Target: UPF0102 protein ED559_09600, from Phycisphaerales.

Target sequence: MLRFLAKDSSVGARGERTAARWLKKQGYRVMGRNVRVGVGEADIVCLAPDKKTIVIVEVKARIALKQDGPRPERNVGCRKQQKLRSVARSVARKLDLEDRPLRIDVVGIEFIENQRKPVVRHHPSAVSG

Starting nanobody (VHH), numbered sequentially along the chain: QVQLVESGGGSVQAGGSLRLSCAASGTTLSNYIMGWFRQAPGKEREGVAALLVSSGSTYYADSVKGRFTVSLDNAKNTVYLQMNSLKPEDTALYYCAAARGLNKIETDPSDYEYWGQGTQVTVSA

Structure prediction before any mutation:
Amino acid sequence: MLRFLAKDSSVGARGERTAARWLKKQGYRVMGRNVRVGVGEADIVCLAPDKKTIVIVEVKARIALKQDGPRPERNVGCRKQQKLRSVARSVARKLDLEDRPLRIDVVGIEFIENQRKPVVRHHPSAVSG
Amino acid sequence: QVQLVESGGGSVQAGGSLRLSCAASGTTLSNYIMGWFRQAPGKEREGVAALLVSSGSTYYADSVKGRFTVSLDNAKNTVYLQMNSLKPEDTALYYCAAARGLNKIETDPSDYEYWGQGTQVTVSA
């Protein structure tokens, strides 16, 4: 009974695709997926619906029997948060958009075995500063 | 500020060819998706072709695959749309557009940040 899988598993890849589609439906423009910069990698890079804010999205996905277990997106550790801030700055430089607001979000995806639609939870600004 | 200027439109008979040009100024294109769109009278603007400059990846609408080719001349900061085997249904106002992008091509006009003025292409039977 594995409730959380590593990011580079088939669940992680499926979760990232699901998150990207979901974000697009919410008015985000997905500019890239699995974007590598010198200091790390971003799961999803978006422009927010305001068409100004650059958003880096960390995706946490898992398969679950029911929706009542621990949420996959509850904690992003301090070291990962620092990495995400560095990645966000590097992405902004790469896009020549360093004057734009930056935001780091977390999206949790739960694939419930008896349900066709996954549960999506979007946490804007989940990583501050 | 990015500015885009199209040229090369005109009238041709069906089966003919045209090459559209889109000269860009105000930025280099390395972080951009360059898109070609068209709008016929009474229809919505639709994506025709696109080029992700960083990778060279391209997109073509099904209606133009095998007939149209998008390309870039970095030295001239200019994107081209070579249109071969033209059909009357290709008649439209053609627009060049640009959007920032990393590794994903966009085909929806609402995702594009900068637009040219358009150049008319008319294909007679």
């Amino acid at each position: 009974m594995l409730r959380f899988l590593a990011k580079d598993s088939s669940v992680g890849a499926r979760g990232e695709r699901t998150a990207a589609r979901w974000l697009k439906k919410q008015g985000y423009r997905v500019m890239g997926r699995n974007v590598r910069v010198g200091v790390g990698e971003a799961d999803i890079v978006c422009l927010a619906p305001d068409k100004k804010t650059i958003v880096i999205v960390e995706v946490k996905a898992r398969i679950a029997l029911k929706q009542d277990g621990p949420r996959p997106e509850r904690n992003v550790g301090c070291r990962k948060q620092q990495k995400l801030r560095s990645v966000a700055r590097s992405v902004a430089r790469k896009l020549d958009l360093e004057d734009r607001p930056l935001r780091i979000d977390v999206v949790g995806i739960e694939f419930i075995e008896n349900q066709r639609k996954p549960v999506v939870r979007h946490h804007p600004s989940a990583v501050s500063g | 500020q990015v500015q885009l200027v199209e040229s090369g439109g005109g009238s041709v008979q069906a089966g003919g060819s045209l090459r559209l040009s889109c000269a860009a100024s105000g930025t280099t294109l390395s972080n951009y998706i360059m898109g070609w769109f068209r709008q016929a009278p009474g229809k919505e603007r639709e994506g025709v072709a696109a080029l992700l400059v960083s990778s060279g990846s391209t997109y073509y609408a099904d209606s133009v695959k095998g007939r149209f080719t998008v390309s870039l001349d970095n030295a001239k900061n200019t994107v081209y749309l070579q249109m071969n085997s033209l059909k009357p249904e290709d008649t439209a106002l053609y627009y060049c557009a640009a959007a920032r992008g990393l590794n994903k091509i966009e085909t929806d006009p609402s995702d594009y940040e900068y637009w040219g003025q358009g150049t008319q292409v008319t294909v007679s039977a």

All structures and binding effects described here are computational predictions, not experimental measurements.

## Step 1: N103S

The N103S variant is predicted to perform worse against the target than the running best, here the starting design. Binder Asn103, in CDR3, rests against target Gly32 and hydrogen bonds to the backbone of Arg33. The serine variant cannot be placed reliably, suggesting that the shorter side chain does not reproduce this fit.

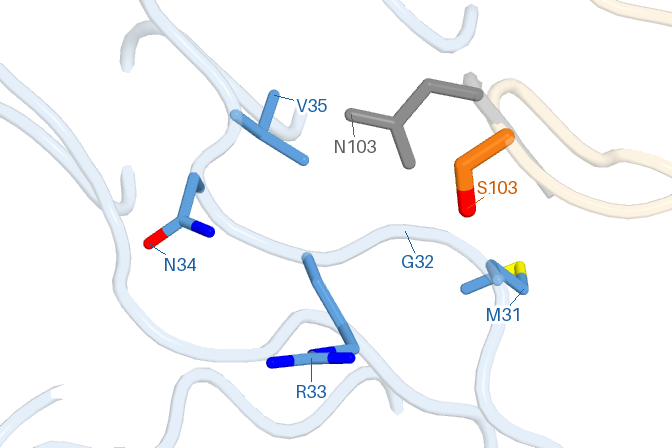
N103S beside target Met31 to Val35, with the old side chain in gray, the new one in orange and target residues in blue. Throughout, dashed lines are the polar contacts of just the one model drawn; the text goes by what most predictions agree on, which may be fewer bonds.

## Step 2: N31H+G101S+N103M+E106D

N31H+G101S+N103M+E106D is expected to give a poorer binder than the running best. Beforehand, binder Asn31 in CDR1 hydrogen bonds to the backbone of target Lys94. In CDR3, Gly101 grazes target Arg29 and Met31, and Glu106 forms salt bridges with target Lys24 and Arg29. With these and Asn103 replaced, no dependable complex emerges, and no single mutation can be blamed.

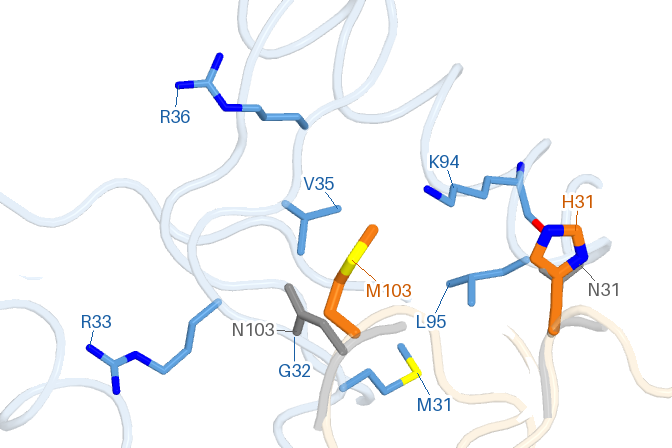
N103M and N31H laid onto the earlier pose, near target Gly32, Arg33 and Lys94.

## Step 3: N31E+G101D+L102E+N103F

Incorporating N31E+G101D+L102E+N103F is predicted to reduce affinity. Binder Leu102, in CDR3, pairs its backbone with target Met31 and nestles among Val35, Val45, Lys94 and Leu95. The variant has no well-defined binding mode. A carboxylate in this largely nonpolar patch is plausibly costly, although the other three mutations may contribute.

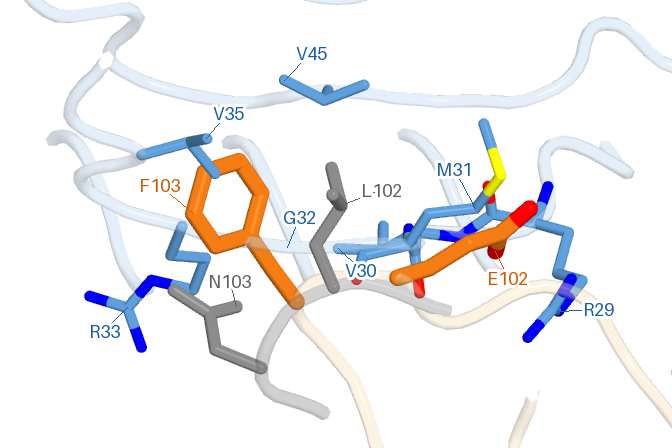
N103F and L102E laid onto the earlier pose, near target Met31, Gly32, Val35 and Val45.

## Step 4: R100S+L102Y

R100S+L102Y is a predicted loss for binding. Binder Arg100, in CDR3, hydrogen bonds through its backbone to target Arg29. It also bonds to the backbone of target Leu95 and lies along Leu95 and Leu97, despite the nearby positive charge of the target's own Arg100. The variant's placement is uncertain. Serine may be too short to cover these leucines, or tyrosine too bulky for the space that binder Leu102 fills.

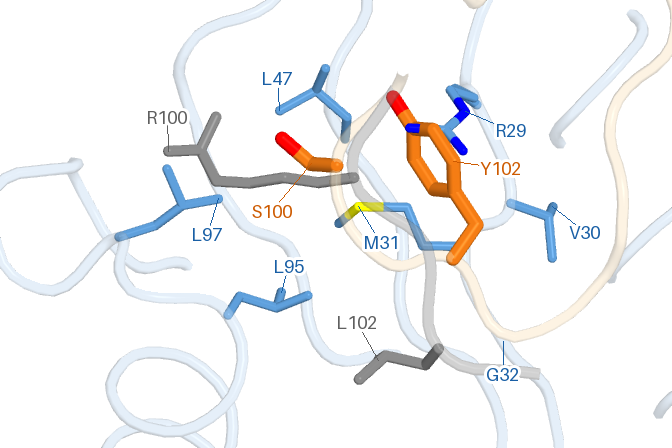
L102Y and R100S laid onto the earlier pose, near target Arg29, Met31, Leu95 and Leu97.

## Step 5: N31L

For N31L, predicted binding moves in no clear direction. The binder gives up its hydrogen bond to the backbone of target Lys94, and the leucine instead leans on target Leu95 and Asp96. Elsewhere, binder Lys104 comes near the like charge of target Arg33. Gains and losses appear to cancel, and the mutation is not kept.

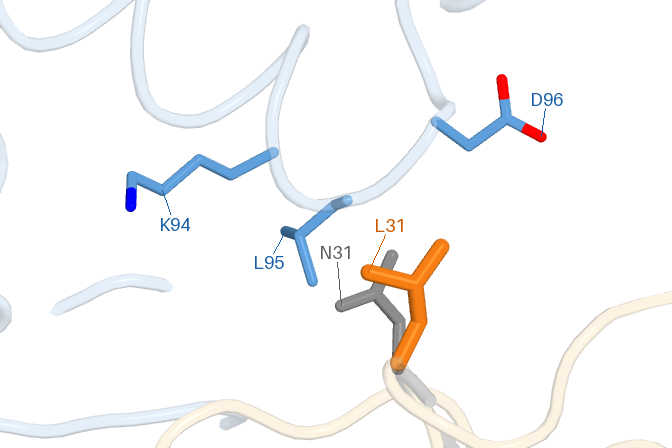
N31L beside target Lys94, Leu95 and Asp96.

## Step 6: R100P

In mutant R100P, modelled target binding is diminished. No reliable complex is obtained. Proline lacks a backbone NH, restricts loop geometry and cannot match the reach of arginine across target Leu95 and Leu97, and any of these could explain the loss.

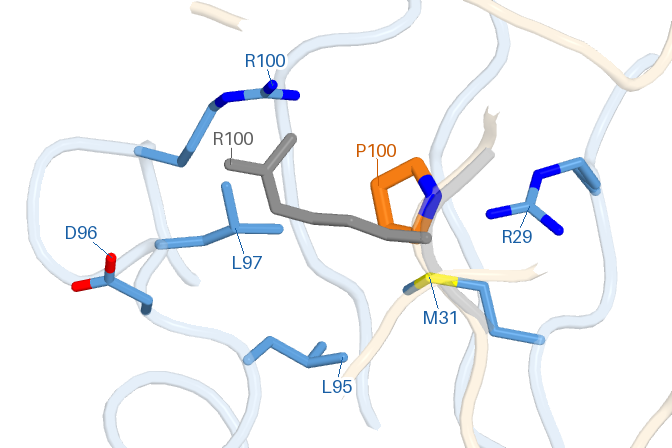
Binder R100P beside target Arg29, Leu95, Leu97 and Arg100.

## Step 7: L102A+N103R

The L102A+N103R variant is computed to perform worse than the running best. Its binding mode is unresolved. Alanine removes most of the side chain that meets target Val35, Val45 and Leu95, while arginine brings a positive charge toward target Arg33. Either could be responsible.

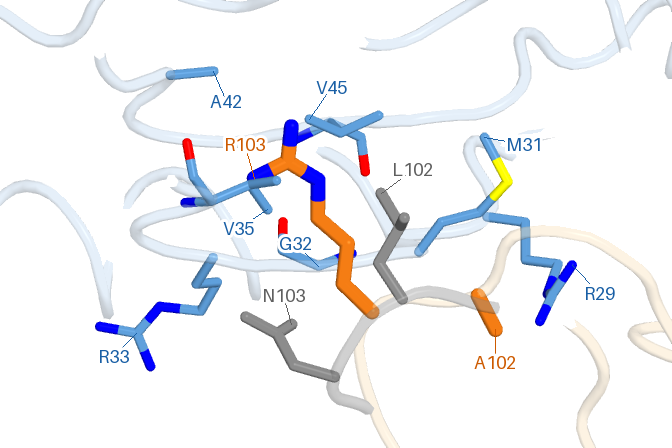
N103R and L102A laid onto the earlier pose, near target Gly32, Arg33, Val35 and Val45.

## Step 8: L102P

With L102P, the nanobody is expected to be a poorer binder than the running best. It finds no convincing position on the target. Leu102 contributes both nonpolar contact and a backbone hydrogen bond with target Met31, and proline probably disturbs both.

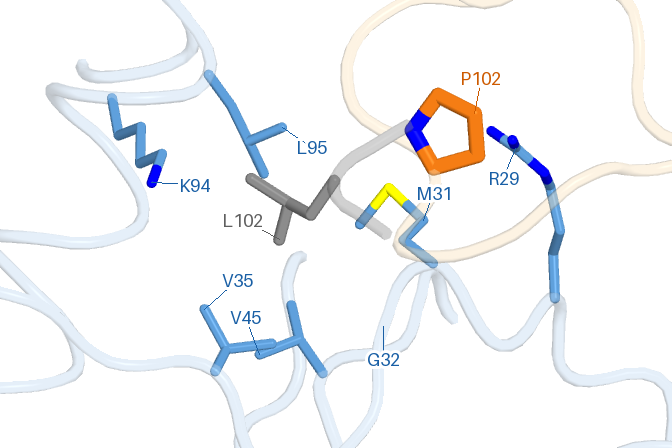
L102P laid onto the earlier pose, near target Met31, Val35, Val45 and Leu95.

## Step 9: I33L+L102K

Incorporating I33L+L102K is predicted to lower affinity. Binder Ile33, in CDR1, only brushes target Arg29, whereas Leu102 occupies the nonpolar patch. A new positive charge there, close to target Lys94, is the likelier cause, but the mutations are not separated and the variant's contacts are uncertain. The starting design remains the running best.

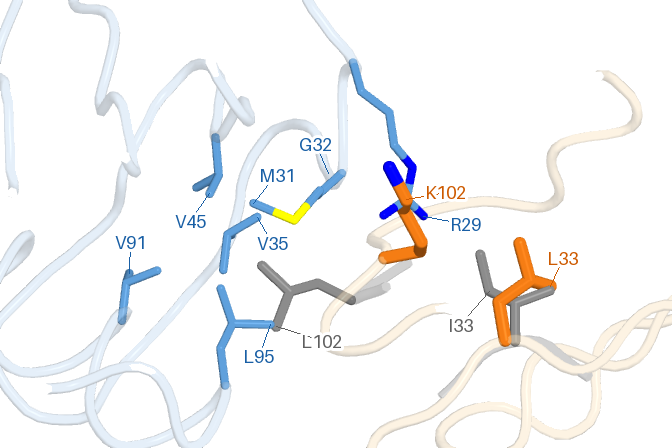
L102K and I33L laid onto the earlier pose, near target Arg29, Val35, Val45 and Leu95.

## Step 10: K104E

K104E is a large predicted gain for binding. Binder Lys104, in CDR3, sits near the like charge of target Lys24. Glutamate instead settles against target Met31, Gly32 and Arg33 and makes a backbone-to-backbone hydrogen bond with Met31. Binder Arg100 adds a bond to the backbone of target Asp96, and binder Leu102 gains packing with target Met31. Reversing the charge plausibly lets the loop lie closer to this basic surface. The variant becomes the running best.

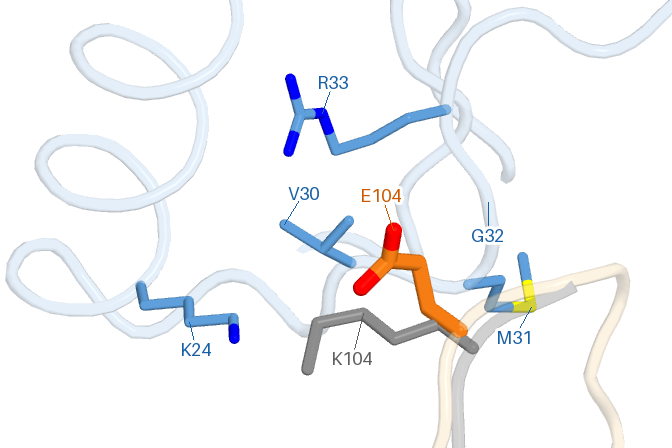
K104E beside target Lys24 and Val30 to Arg33.

## Step 11: L102Y+N103F

For L102Y+N103F, the direction of predicted binding is sharply downward. Binder Tyr102 retains only the contact with target Lys94, while Phe103 takes over part of the nonpolar patch, meeting target Val35, Val91, Lys94 and Leu95. Both positions lose their backbone pairing with target Met31, and position 103 loses its bond to the Arg33 backbone. A new salt bridge from binder Glu104 to target Arg33 does not compensate. The aromatic pair appears to pull the loop out of register and is discarded.

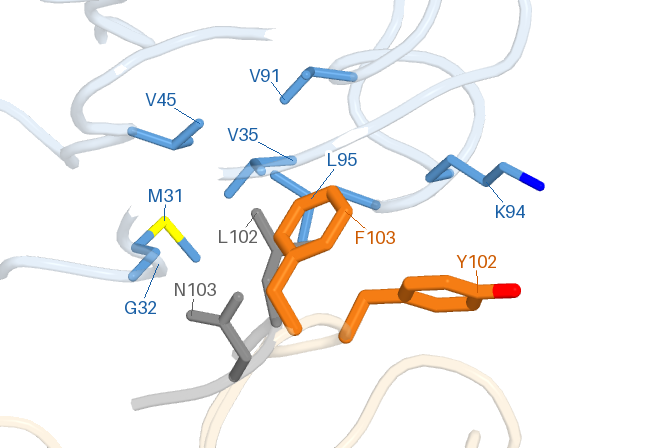
N103F and L102Y beside target Met31, Val35, Val91, Lys94 and Leu95.

## Step 12: R100L+E104D

In mutant R100L+E104D, computed binding is greatly diminished. No trustworthy arrangement is found. Leucine cannot make the side-chain hydrogen bonds that binder Arg100 offers to the backbone of target Leu95 and Asp96. Aspartate keeps the charge of Glu104 but may be too short to lie along target Met31 to Arg33. The two effects cannot be separated, and neither mutation is kept.

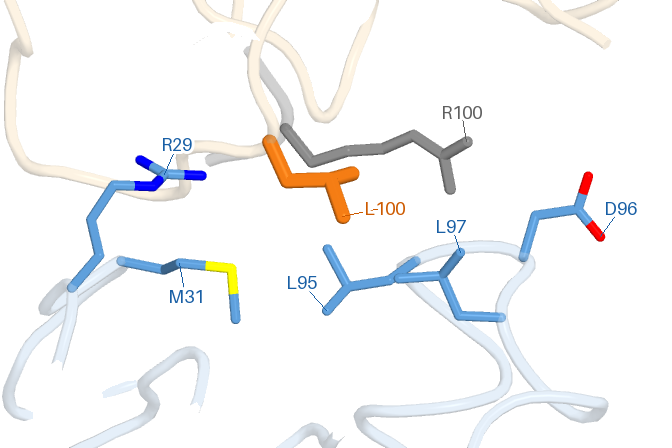
R100L beside target Arg29, Leu95, Asp96 and Leu97.

## Step 13: I33V+G101T

The I33V+G101T variant is predicted to perform better than the running best. Where binder Gly101 only skims the surface, threonine hydrogen bonds to the backbone of target Met31. Binder Val33 makes no persistent contact. Binder Glu104 trades its backbone bond with target Met31 for a salt bridge with Arg33, and binder Leu102 loses its packing with that methionine. Threonine is the more plausible source of the gain, although it is not tested alone. Both mutations are carried forward.

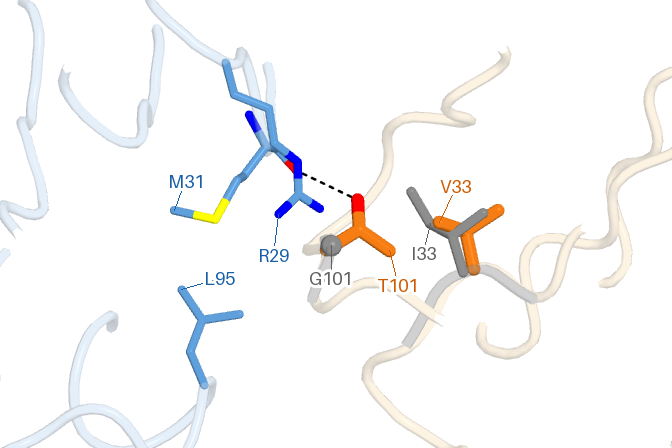
G101T and I33V beside target Arg29, Met31 and Leu95.

## Step 14: R100K+T101H+E106T+D111K

R100K+T101H+E106T+D111K is expected to yield a far poorer binder than the running best. Three of the replaced CDR3 residues engage target Arg29: Arg100 through its backbone, Glu106 through a salt bridge and Asp111 through packing. The fourth, Thr101, bonds to target Met31. The variant cannot be positioned with confidence. Removing two acids and adding a lysine near target Arg29 is probably unfavorable, but individual effects are unknown.

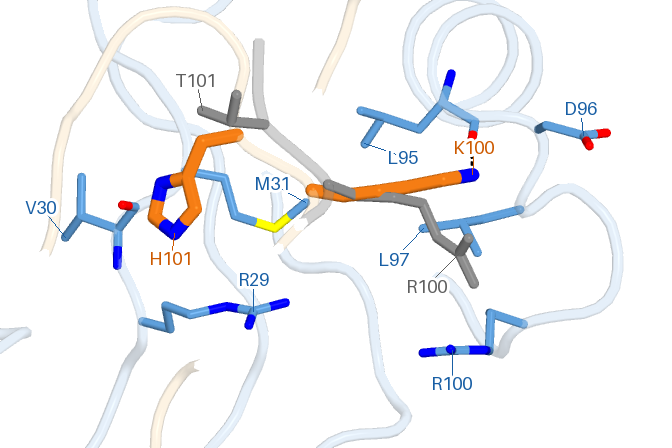
Binder R100K and T101H beside target Arg29, Met31, Leu95 and Leu97.

## Step 15: S110K

Incorporating S110K is predicted to boost affinity. Binder Ser110, in CDR3, hydrogen bonds through its backbone to target Lys51, whereas the new lysine makes only glancing contact with it. Binder Glu106 also loses its packing against target Arg29. These contacts do not explain the improvement. S110K joins the running best.

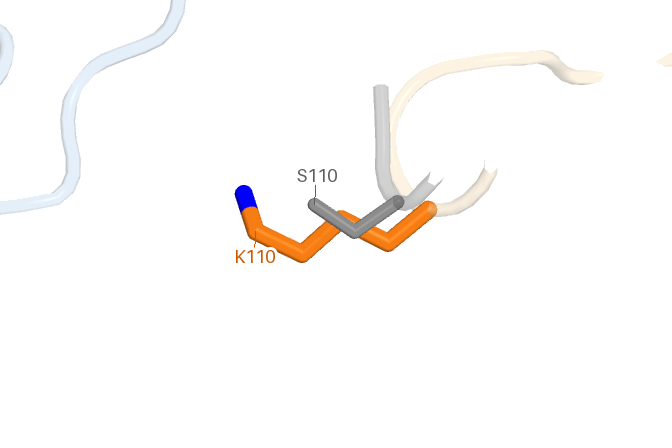
S110K, with no target residue close enough to be drawn.

## Step 16: T101G+E104V

T101G+E104V is a large predicted loss for binding. Restoring glycine removes the hydrogen bond from binder position 101 to the backbone of target Met31. Valine still touches target Met31 and Gly32 but gives up Val30 and Arg33, including the salt bridge. The bridge from binder Glu106 to target Arg29 also disappears. The result is consistent with roles for both Thr101 and Glu104, and both stay in the running best.

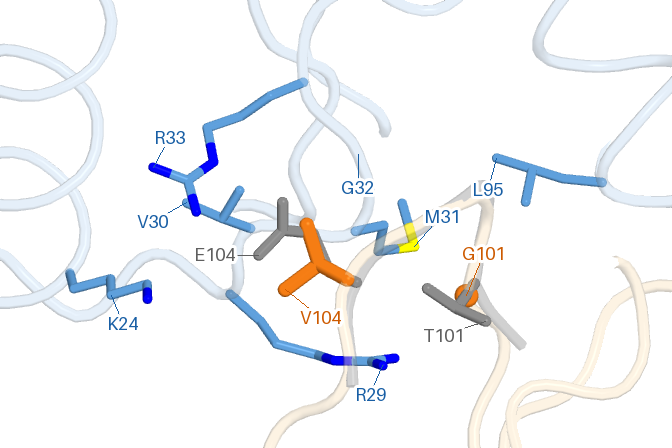
E104V and T101G beside target Lys24, Arg29 to Arg33 and Leu95.

## Step 17: N31Y+S54R+E106P+E113D

For N31Y+S54R+E106P+E113D, predicted binding moves upward. Binder Tyr31 both hydrogen bonds to target Lys94 and rests against it, where asparagine only bonds to its backbone. Binder position 54, in CDR2, has no lasting contact before or after. Pro106 forfeits a salt bridge with target Arg29, but binder Asp113 preserves one, and binder Asp111 gains both a salt bridge and a backbone hydrogen bond to the same arginine.

Binder Leu102 exchanges contact with target Lys94 for Val91. Binder Arg100 loses its bond to target Arg29, and binder Glu104 its salt bridge with target Arg33. The tyrosine and the rearranged acids may outweigh these losses, but no mutation can be credited alone. All four are carried forward.

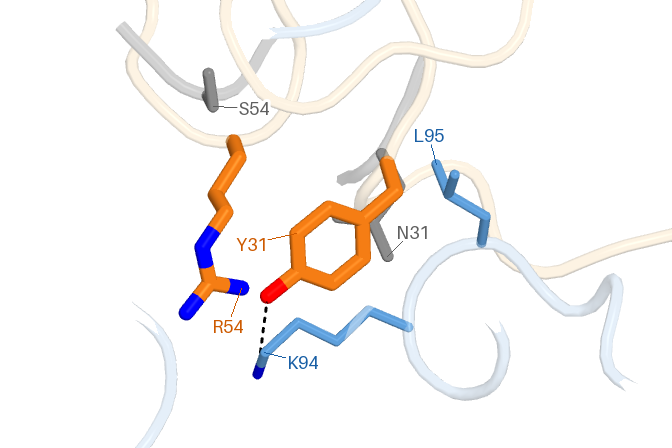
N31Y and S54R, shown with target Lys94 and Leu95.

## Step 18: N103H

In mutant N103H, predicted target binding is greatly diminished. Histidine keeps the backbone pairing with target Met31, the contact with Gly32 and the bond to the Arg33 backbone, and adds packing against Arg33. Binder Leu102 gains contact with target Gly32, and binder Glu104 regains its backbone bond with target Met31. The contacts therefore do not account for the loss. Asn103 is retained.

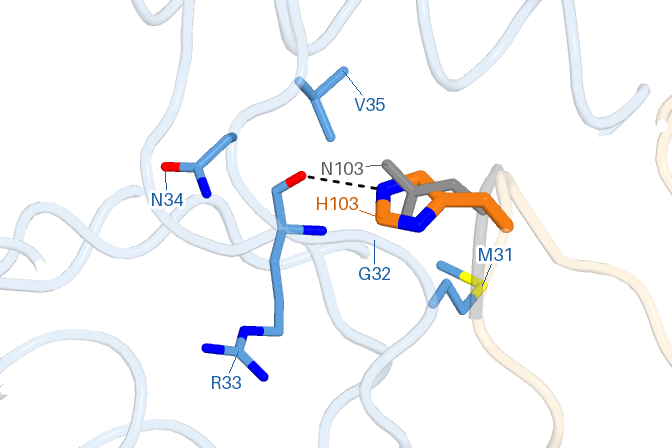
N103H beside target Met31 to Val35.

## Final design and target preferences

The overall best is the step 17 design, N31Y+I33V+S54R+G101T+K104E+E106P+S110K+E113D. It is predicted to bind far better than the starting nanobody, and its interface is modelled with confidence.

Final sequence: QVQLVESGGGSVQAGGSLRLSCAASGTTLSYYVMGWFRQAPGKEREGVAALLVRSGSTYYADSVKGRFTVSLDNAKNTVYLQMNSLKPEDTALYYCAAARTLNEIPTDPKDYDYWGQGTQVTVSA

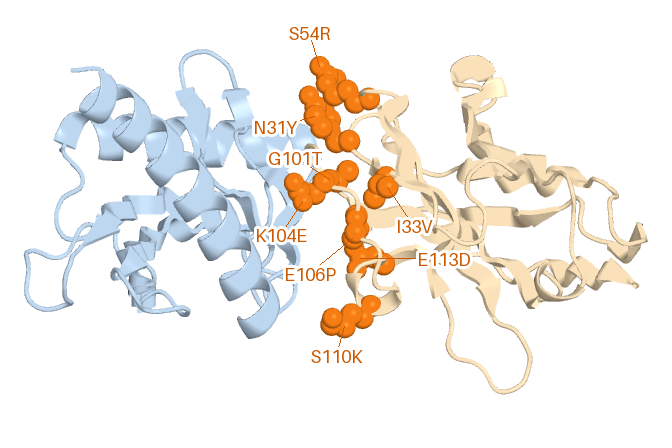
The final complex, with the target in pale blue, the binder in pale orange and side chains that differ from the start as orange spheres.

The predictions favor a CDR3 that runs along the target strand from Arg29 to Arg33, with binder positions 102 and 103 pairing backbone to backbone with target Met31. Position 102 is best served by leucine, which fits among target Val35, Val45, Val91 and Leu95. Position 103 favors asparagine, lying against target Gly32 and bonding to the Arg33 backbone. Position 100 favors arginine, which spans target Leu95 and Leu97 and bonds to the Leu95 backbone. Every variant altering one of these three residues fares worse, although many carry other mutations too.

Around this core, the clearest single gain comes from glutamate in place of lysine at binder position 104, where it lies along target Val30 to Arg33. The predictions also favor a small hydrogen-bonding side chain, threonine, at 101, tyrosine at 31 against target Lys94, and acids at 111 and 113 facing target Arg29, though this evidence comes from combined mutations. Lysine at 110 helps for reasons the contacts do not reveal.

The predictions disfavor proline at binder positions 100 and 102, lysine at 104, and serine or histidine at 103. Combinations that put a charged, aromatic or very small residue at 102, or a bulky one at 103, are likewise best avoided.